Design review of a minibinder against a bacterial HTH DeoR-type domain-containing protein

The starting design was a 63-residue minibinder that set a strand and a helix against the C-terminal region of its target, a bacterial HTH DeoR-type domain-containing protein. All structures and binding effects described here were computationally predicted, not measured.

Target sequence: MFAAERIRIIKNYLLKEHKVSVAKLSELLNVTEVTIRRDLEKLEKEGFLERTHGGAILKEYTEEEHAEEFVDIYKTQRQEIAETVFHLVSDNDMIMITEGLTNVYIARKLTQKSNLTVLTNDMRVAMEFANSPVNNVILLGGDVKEYAVYGQLAENNMQYFSVKHLFVEVDAINKQAGIMVSSISKASFIQKAIRSAEIVSVVCLANCFGEKSLYRVGSVDLADKIITNSALDDSYKDYLFGLNIQVYTSVDIYEE

Starting binder sequence: MRRYFAIADGREVRIAATPVDPERGLVRARMTDEDGRTLGETIIPDGSIDALYAFVAEVMARR

The two are predicted to dock like this:
Amino acid sequence: MFAAERIRIIKNYLLKEHKVSVAKLSELLNVTEVTIRRDLEKLEKEGFLERTHGGAILKEYTEEEHAEEFVDIYKTQRQEIAETVFHLVSDNDMIMITEGLTNVYIARKLTQKSNLTVLTNDMRVAMEFANSPVNNVILLGGDVKEYAVYGQLAENNMQYFSVKHLFVEVDAINKQAGIMVSSISKASFIQKAIRSAEIVSVVCLANCFGEKSLYRVGSVDLADKIITNSALDDSYKDYLFGLNIQVYTSVDIYEE
Amino acid sequence: MRRYFAIADGREVRIAATPVDPERGLVRARMTDEDGRTLGETIIPDGSIDALYAFVAEVMARR
Repeated sequence: MFAAERIRIIKNYLLKEHKVSVAKLSELLNVTEVTIRRDLEKLEKEGFLERTHGGAILKEYTEEEHAEEFVDIYKTQRQEIAETVFHLVSDNDMIMITEGLTNVYIARKLTQKSNLTVLTNDMRVAMEFANSPVNNVILLGGDVKEYAVYGQLAENNMQYFSVKHLFVEVDAINKQAGIMVSSISKASFIQKAIRSAEIVSVVCLANCFGEKSLYRVGSVDLADKIITNSALDDSYKDYLFGLNIQVYTSVDIYEE
Repeated sequence: MRRYFAIADGREVRIAATPVDPERGLVRARMTDEDGRTLGETIIPDGSIDALYAFVAEVMARR
């Protein structure tokens, strides 16, 4: 069996099973455990897996995530948005990323940039950058609600920072009511963050358009840019264009 | 000259990147629609994928 075919079989097994032992792979592939350990070392260096005492775990798999039974049914759409943002952010940028699950996907993608300074009130966003040797993250302090920091302390401390580009995740965008969120603390924080930034990019899933939430942040024209997934209805695109708001969806580019 | 094909929000466009300052590594990126109409033009670093994506995204974000 060629080494390339053996490596492909190991990868496919890990994609399905998430973890494996050296002994199991040795039996499955009818090769020595020494051969399997070498294959797993190569895959670890490539970033596909993490080695364990007697085997390996798929890099993206953690038992804590699966034990909590978290399922993100919009994962693909959030990844689409994160890809768009990745290409809008340059190395060396000073950015702010507010609380939100799509913003966590954005942060995860942005760890591939260099020399960013990231201001955030979301502990998950901060955690994405915690191990980055080439990017800096600043987590605002204040009152904690779930994974995010809110309140007067966080809002007051924003004035000490000069932010080039704000990525603010909101809960709904409605033609009549404007930009909306589900908590008063989030509305207050976002209103202050908008005033601290040179460029305001509003992040929202396409399915949040036409919906309502409890608290109004402000009119839609507070946004310089809206970043969403490609499922946004044309009637909403036309509405936003009529307000001179730039609407970013996914772009796929191929060299010919 | 480099040539690119892009799909933005289901719309097809072409980009031609021609050298304008080889010493600084700059190219002129020109985007055209299916009918050959120029949709936008800018100067970007040669081979910068981020600059190319930003250019396409910005032109298409206004249309």

The binder's first strand paired with the target's last, with backbone hydrogen bonds from R3, F5 and I7 to target E256, Y254 and D252, respectively. Binder Y4, A6, L52, Y53 and V56 gathered around target I253. Further along the helix, A57, E58 and A61 rested on target Y248. Salt bridges ran from binder R2, D9, R14 and D50 to target E255, K237, E256 and K113, in that order. Each variant mutated the current lead, which at first was this design.

Variant 1. When the binder was mutated by Y53N, it was predicted to bind far less strongly. The helix tyrosine had lain against target H87, V251 and I253, and with asparagine the binder could not be placed reliably. A short polar side chain probably could not cover this largely nonpolar patch as the ring had. The mutation was dropped.

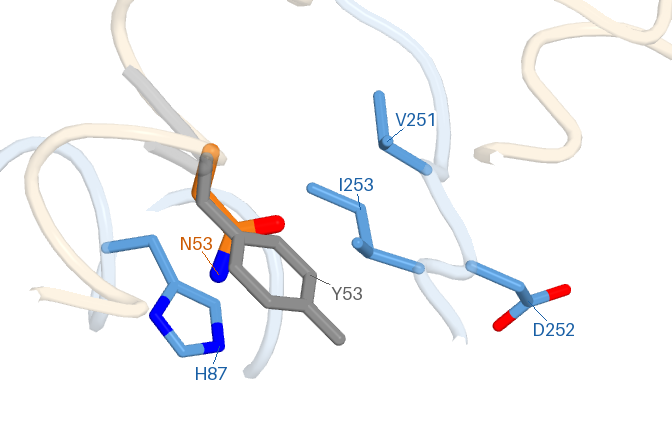
Y53N laid onto the earlier pose, with the old side chain in gray, the new one in orange and target H87, V251, D252 and I253 in blue. Only one of the repeated predictions is pictured each time, with dashes for its possible hydrogen bonds; the text counts only contacts that most of the models share.

Variant 2. In the computational screen, A6I with I49R was predicted to weaken binding greatly. Strand residue A6 had sat against target I253, while helix residue I49 only grazed target H87. No dependable complex emerged, and neither mutation was kept. Isoleucine may have crowded a tight space, or arginine may have disturbed the helix's packing, but their effects could not be separated.

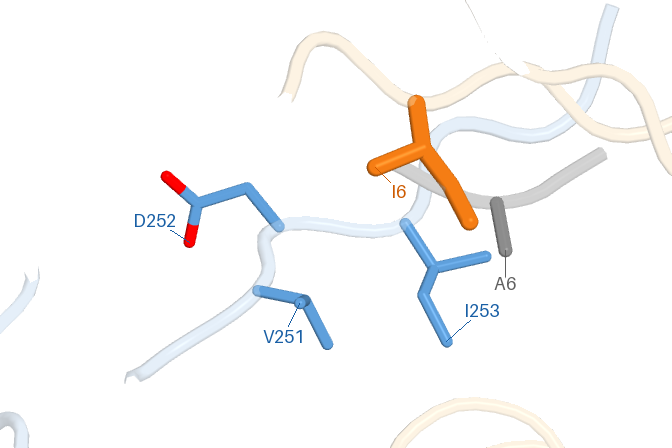
A6I beside target V251, D252 and I253.

Variant 3. The R3A and E58I changes together hurt predicted binding. On the strand, A3 kept the backbone hydrogen bond to target E256, and on the helix, I58 still touched target Y248. Elsewhere, binder V56 lost target I253, and A61 lost target Q246 and its backbone bond to V247. Binder D9, D50 and A61 gained contacts with target T249, H87 and F241, respectively. This suggested that the helix had shifted to a poorer fit, and the pair was discarded.

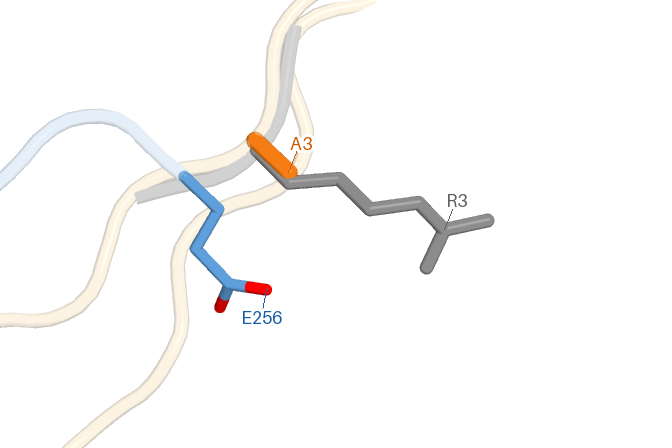
R3A near target E256, with the old binder laid onto the new pose.

Variant 4. Next came D9H with A61Y, which sharply worsened modelled binding. Loop residue D9 had formed a salt bridge with target K237, and helix residue A61 had nestled against target Q246 and Y248 while bonding to the backbone of V247. The variant had no convincing placement and was dropped. Losing the charge pair or forcing a ring into close quarters could each have been responsible.

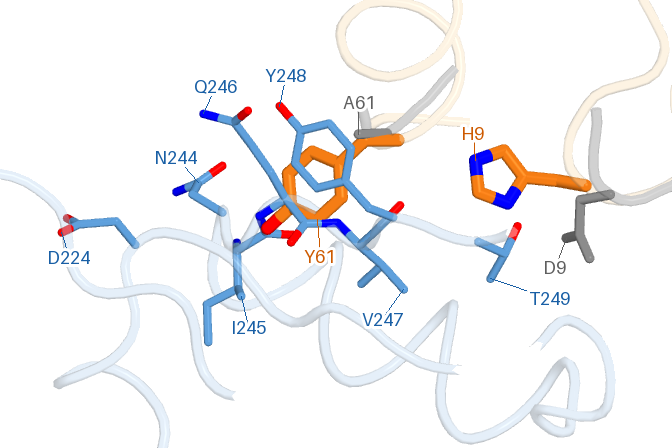
A61Y and D9H laid onto the earlier pose, with target D224, N244, I245, Q246, V247, Y248 and T249.

Variant 5. With I7H and A57V, the predicted bond with the target was weaker than in the current lead. H7 preserved the strand's backbone bond to target D252, and V57 reached target V251 as well as Y248. However, binder D50 lost its hydrogen bond to target H87 and its salt bridge to K113. Those losses, or a more polar side chain at position 7, may have outweighed the extra packing. Neither mutation was carried forward.

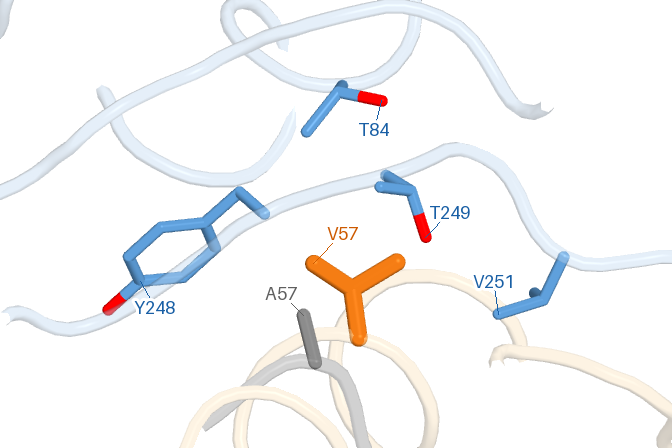
A57V among target T84, Y248, T249 and V251.

Variant 6. When the binder carried A8N and Y53N, it was expected to bind far less strongly. Strand residue A8 had only brushed target S250 and V251, whereas Y53 had covered target H87, V251 and I253. The binding mode became uncertain, and the pair was dropped. Since Y53N alone had done the same, this revealed little about A8N.

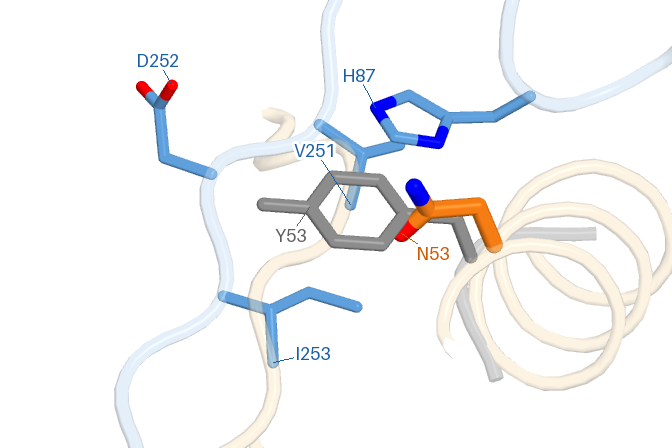
Y53N laid onto the earlier pose beside target H87, V251, D252 and I253.

Variant 7. In the screen, Y4I was predicted to weaken binding greatly. Y4 had stretched from the pairing strand across target I253, Y254 and E255, and its replacement left no trustworthy arrangement of the two proteins. Isoleucine is hydrophobic and suits strands, so the missing quality was probably tyrosine's reach or its broad, flat ring. Y4 stayed.

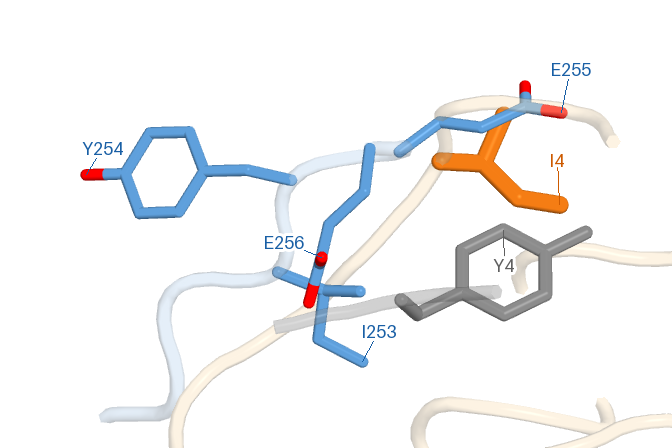
Y4I laid onto the earlier pose along target I253, Y254, E255 and E256.

Variant 8. The F5R change helped predicted binding. Arginine kept the strand's backbone bond to target Y254 and its contact with E256, but gave up phenylalanine's packing against Y254. A flexible side chain may have suited the target's acidic end better than a rigid ring, although the contacts alone did not explain the gain. This variant became the current lead.

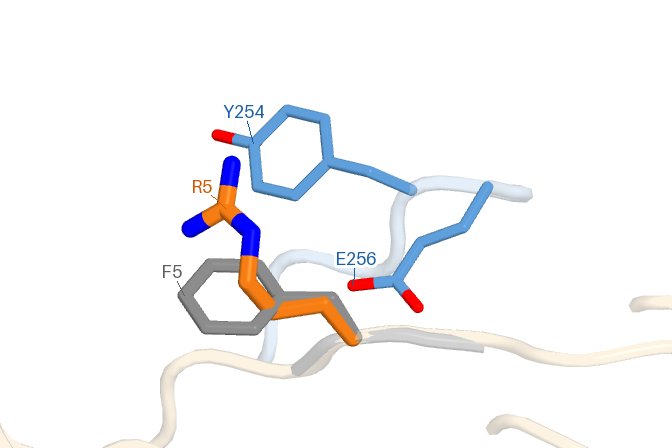
F5R next to target Y254 and E256.

Variant 9. Next came A61M, which made modelled binding far worse. Alanine had let the helix lie against target Q246 and Y248, close enough for a backbone bond to V247. With methionine, no reliable docking was found. The position probably had little room, a reading that also fitted the earlier variant containing A61Y. Alanine was retained.

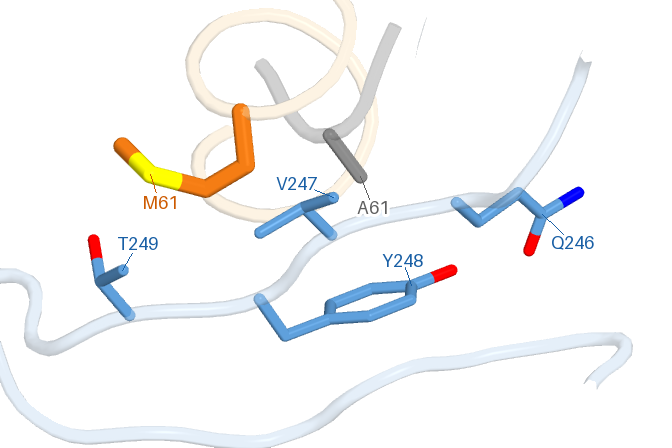
A61M beside target Q246, V247, Y248 and T249.

Variant 10. With A57Q and R62S, the predicted bond with the target was stronger than in the current lead. A57 had touched only target Y248, whereas Q57 also met V251 and hydrogen-bonded to the backbone of target T84. At the helix end, R62 had rested on target Q246, while S62 merely skimmed Q246 and F241. Glutamine's reach and amide group offered the likelier explanation, though this variant did not isolate them. Both mutations entered the current lead.

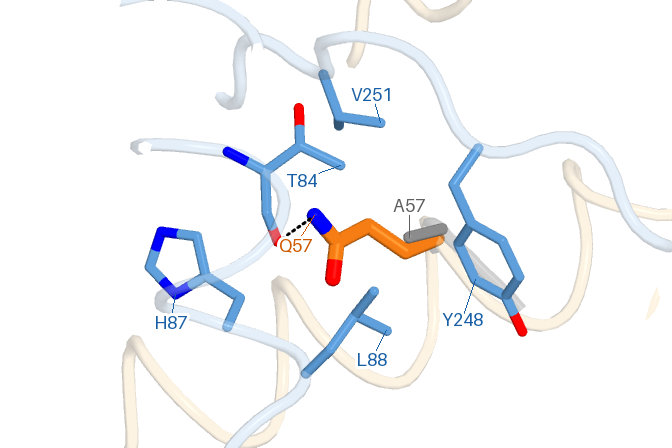
A57Q among target T84, H87, L88, Y248 and V251.

Variant 11. When the binder was mutated by R5W and Q57A, it was predicted to bind less strongly. In the current lead, R5 now lay against both target Y254 and E256 and formed a salt bridge with the latter. Tryptophan kept the packing and the backbone bond but lost the bridge. A57 gave up target T84 and V251, leaving only Y248. Either mutation could have contributed, and neither was kept.

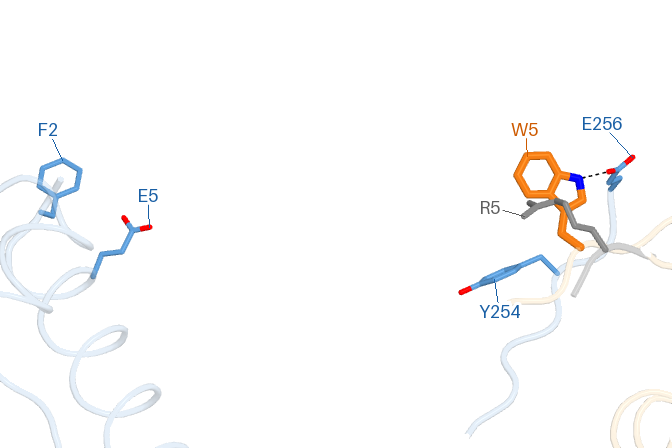
R5W with target F2, E5, Y254 and E256.

Variant 12. In the screen, R5M was predicted to leave binding about unchanged. Methionine preserved the backbone bond to target Y254 and the packing against Y254 and E256, without the salt bridge. Arginine's earlier advantage over phenylalanine therefore seemed to owe more to a long, flexible shape than to charge. The current lead kept R5.

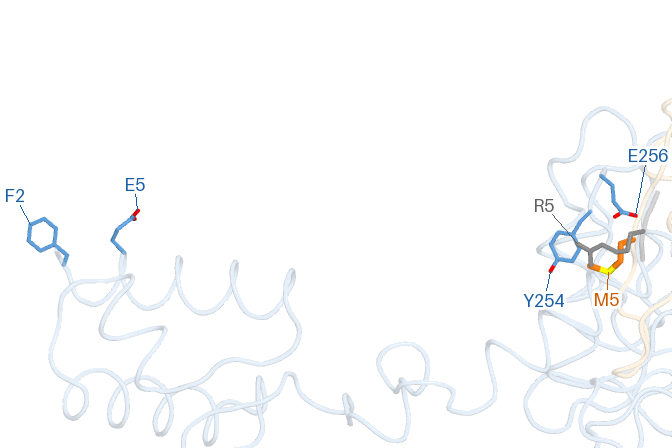
R5M with target F2, E5, Y254 and E256.

Variant 13. The R14Y and M31L changes together helped predicted binding. On the binder's second strand, R14 had formed a salt bridge with target E256, whereas Y14 made no lasting contact. Position 31, on the third strand, did not consistently touch the target before or after. The contacts did not explain the gain, though better packing within the binder was a possibility. Both mutations were carried forward.

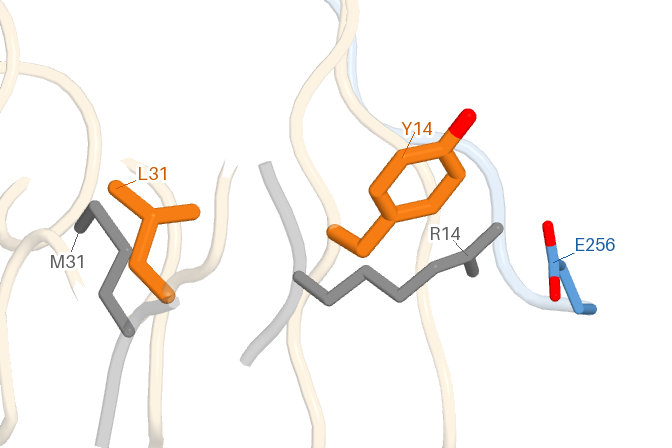
R14Y and M31L, shown with target E256.

Variant 14. Next came Q57A alone, which worsened modelled binding. Glutamine had bonded to the backbone of target T84 and lain against H87, Y248 and V251, while alanine reached only Y248. A regained hydrogen bond from binder D50 to target H87 apparently did not compensate. This isolated the value of Q57, which was retained, and suggested that its loss had contributed in variant 11.

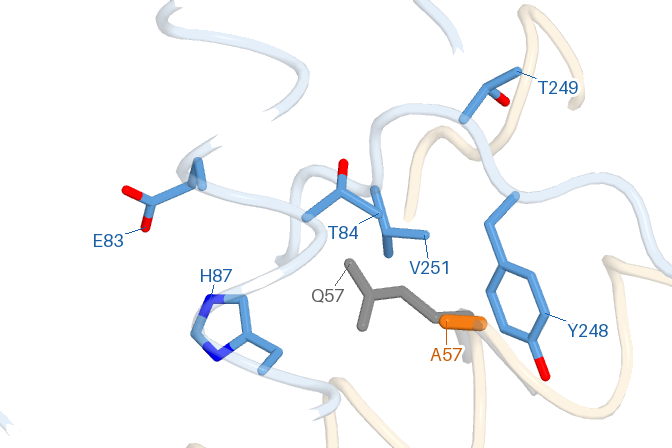
Q57A among target E83, T84, H87, Y248, T249 and V251.

Variant 15. With T38V, the predicted bond with the target was about as strong as in the current lead. This binder loop position had no persistent target contact with either side chain, so exchanging a hydroxyl for a methyl group presumably mattered little. T38 stayed.

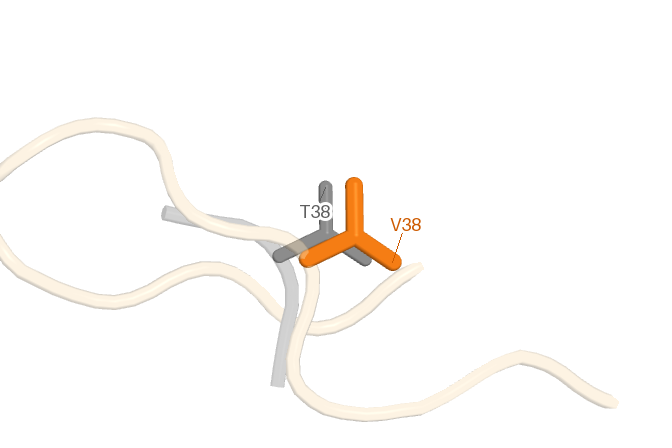
T38V, with no target residue close enough to be drawn.

The best design overall was variant 13, which carried F5R, R14Y, M31L, A57Q and R62S. It was predicted to bind far better than the starting design, and its interface was modelled with confidence.

Final binder sequence: MRRYRAIADGREVYIAATPVDPERGLVRARLTDEDGRTLGETIIPDGSIDALYAFVQEVMASR

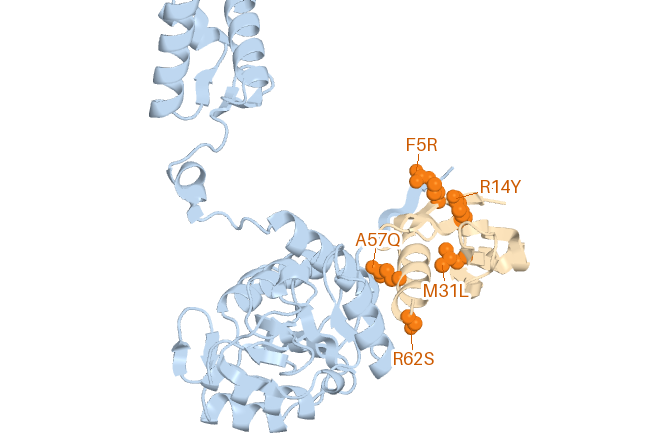
The whole final complex, with the target in pale blue, the binder in pale orange and the side chains that differ from the start as orange spheres.

The predictions favored a binder that paired its backbone with the target's last strand through positions 3, 5 and 7, and surrounded target I253 with Y4, A6, L52, Y53 and V56. Tyrosine was strongly preferred to isoleucine at position 4 and to asparagine at 53. Along the helix, they favored glutamine at 57, able to reach the backbone of target T84, and a small residue at 61, where the backbones met. Position 5 did best with a long, flexible side chain, either arginine or methionine. Y14 and L31 were favored as a pair, for reasons that remained unclear.

The clearest things to avoid were removing the ring at binder position 4 or 53 and adding bulk at 61. A6, I7, D9 (paired with target K237), I49 and E58 (hydrogen-bonded to target Q246 and Y248 in the final design) also looked prudent to keep, though each had been changed only alongside another mutation.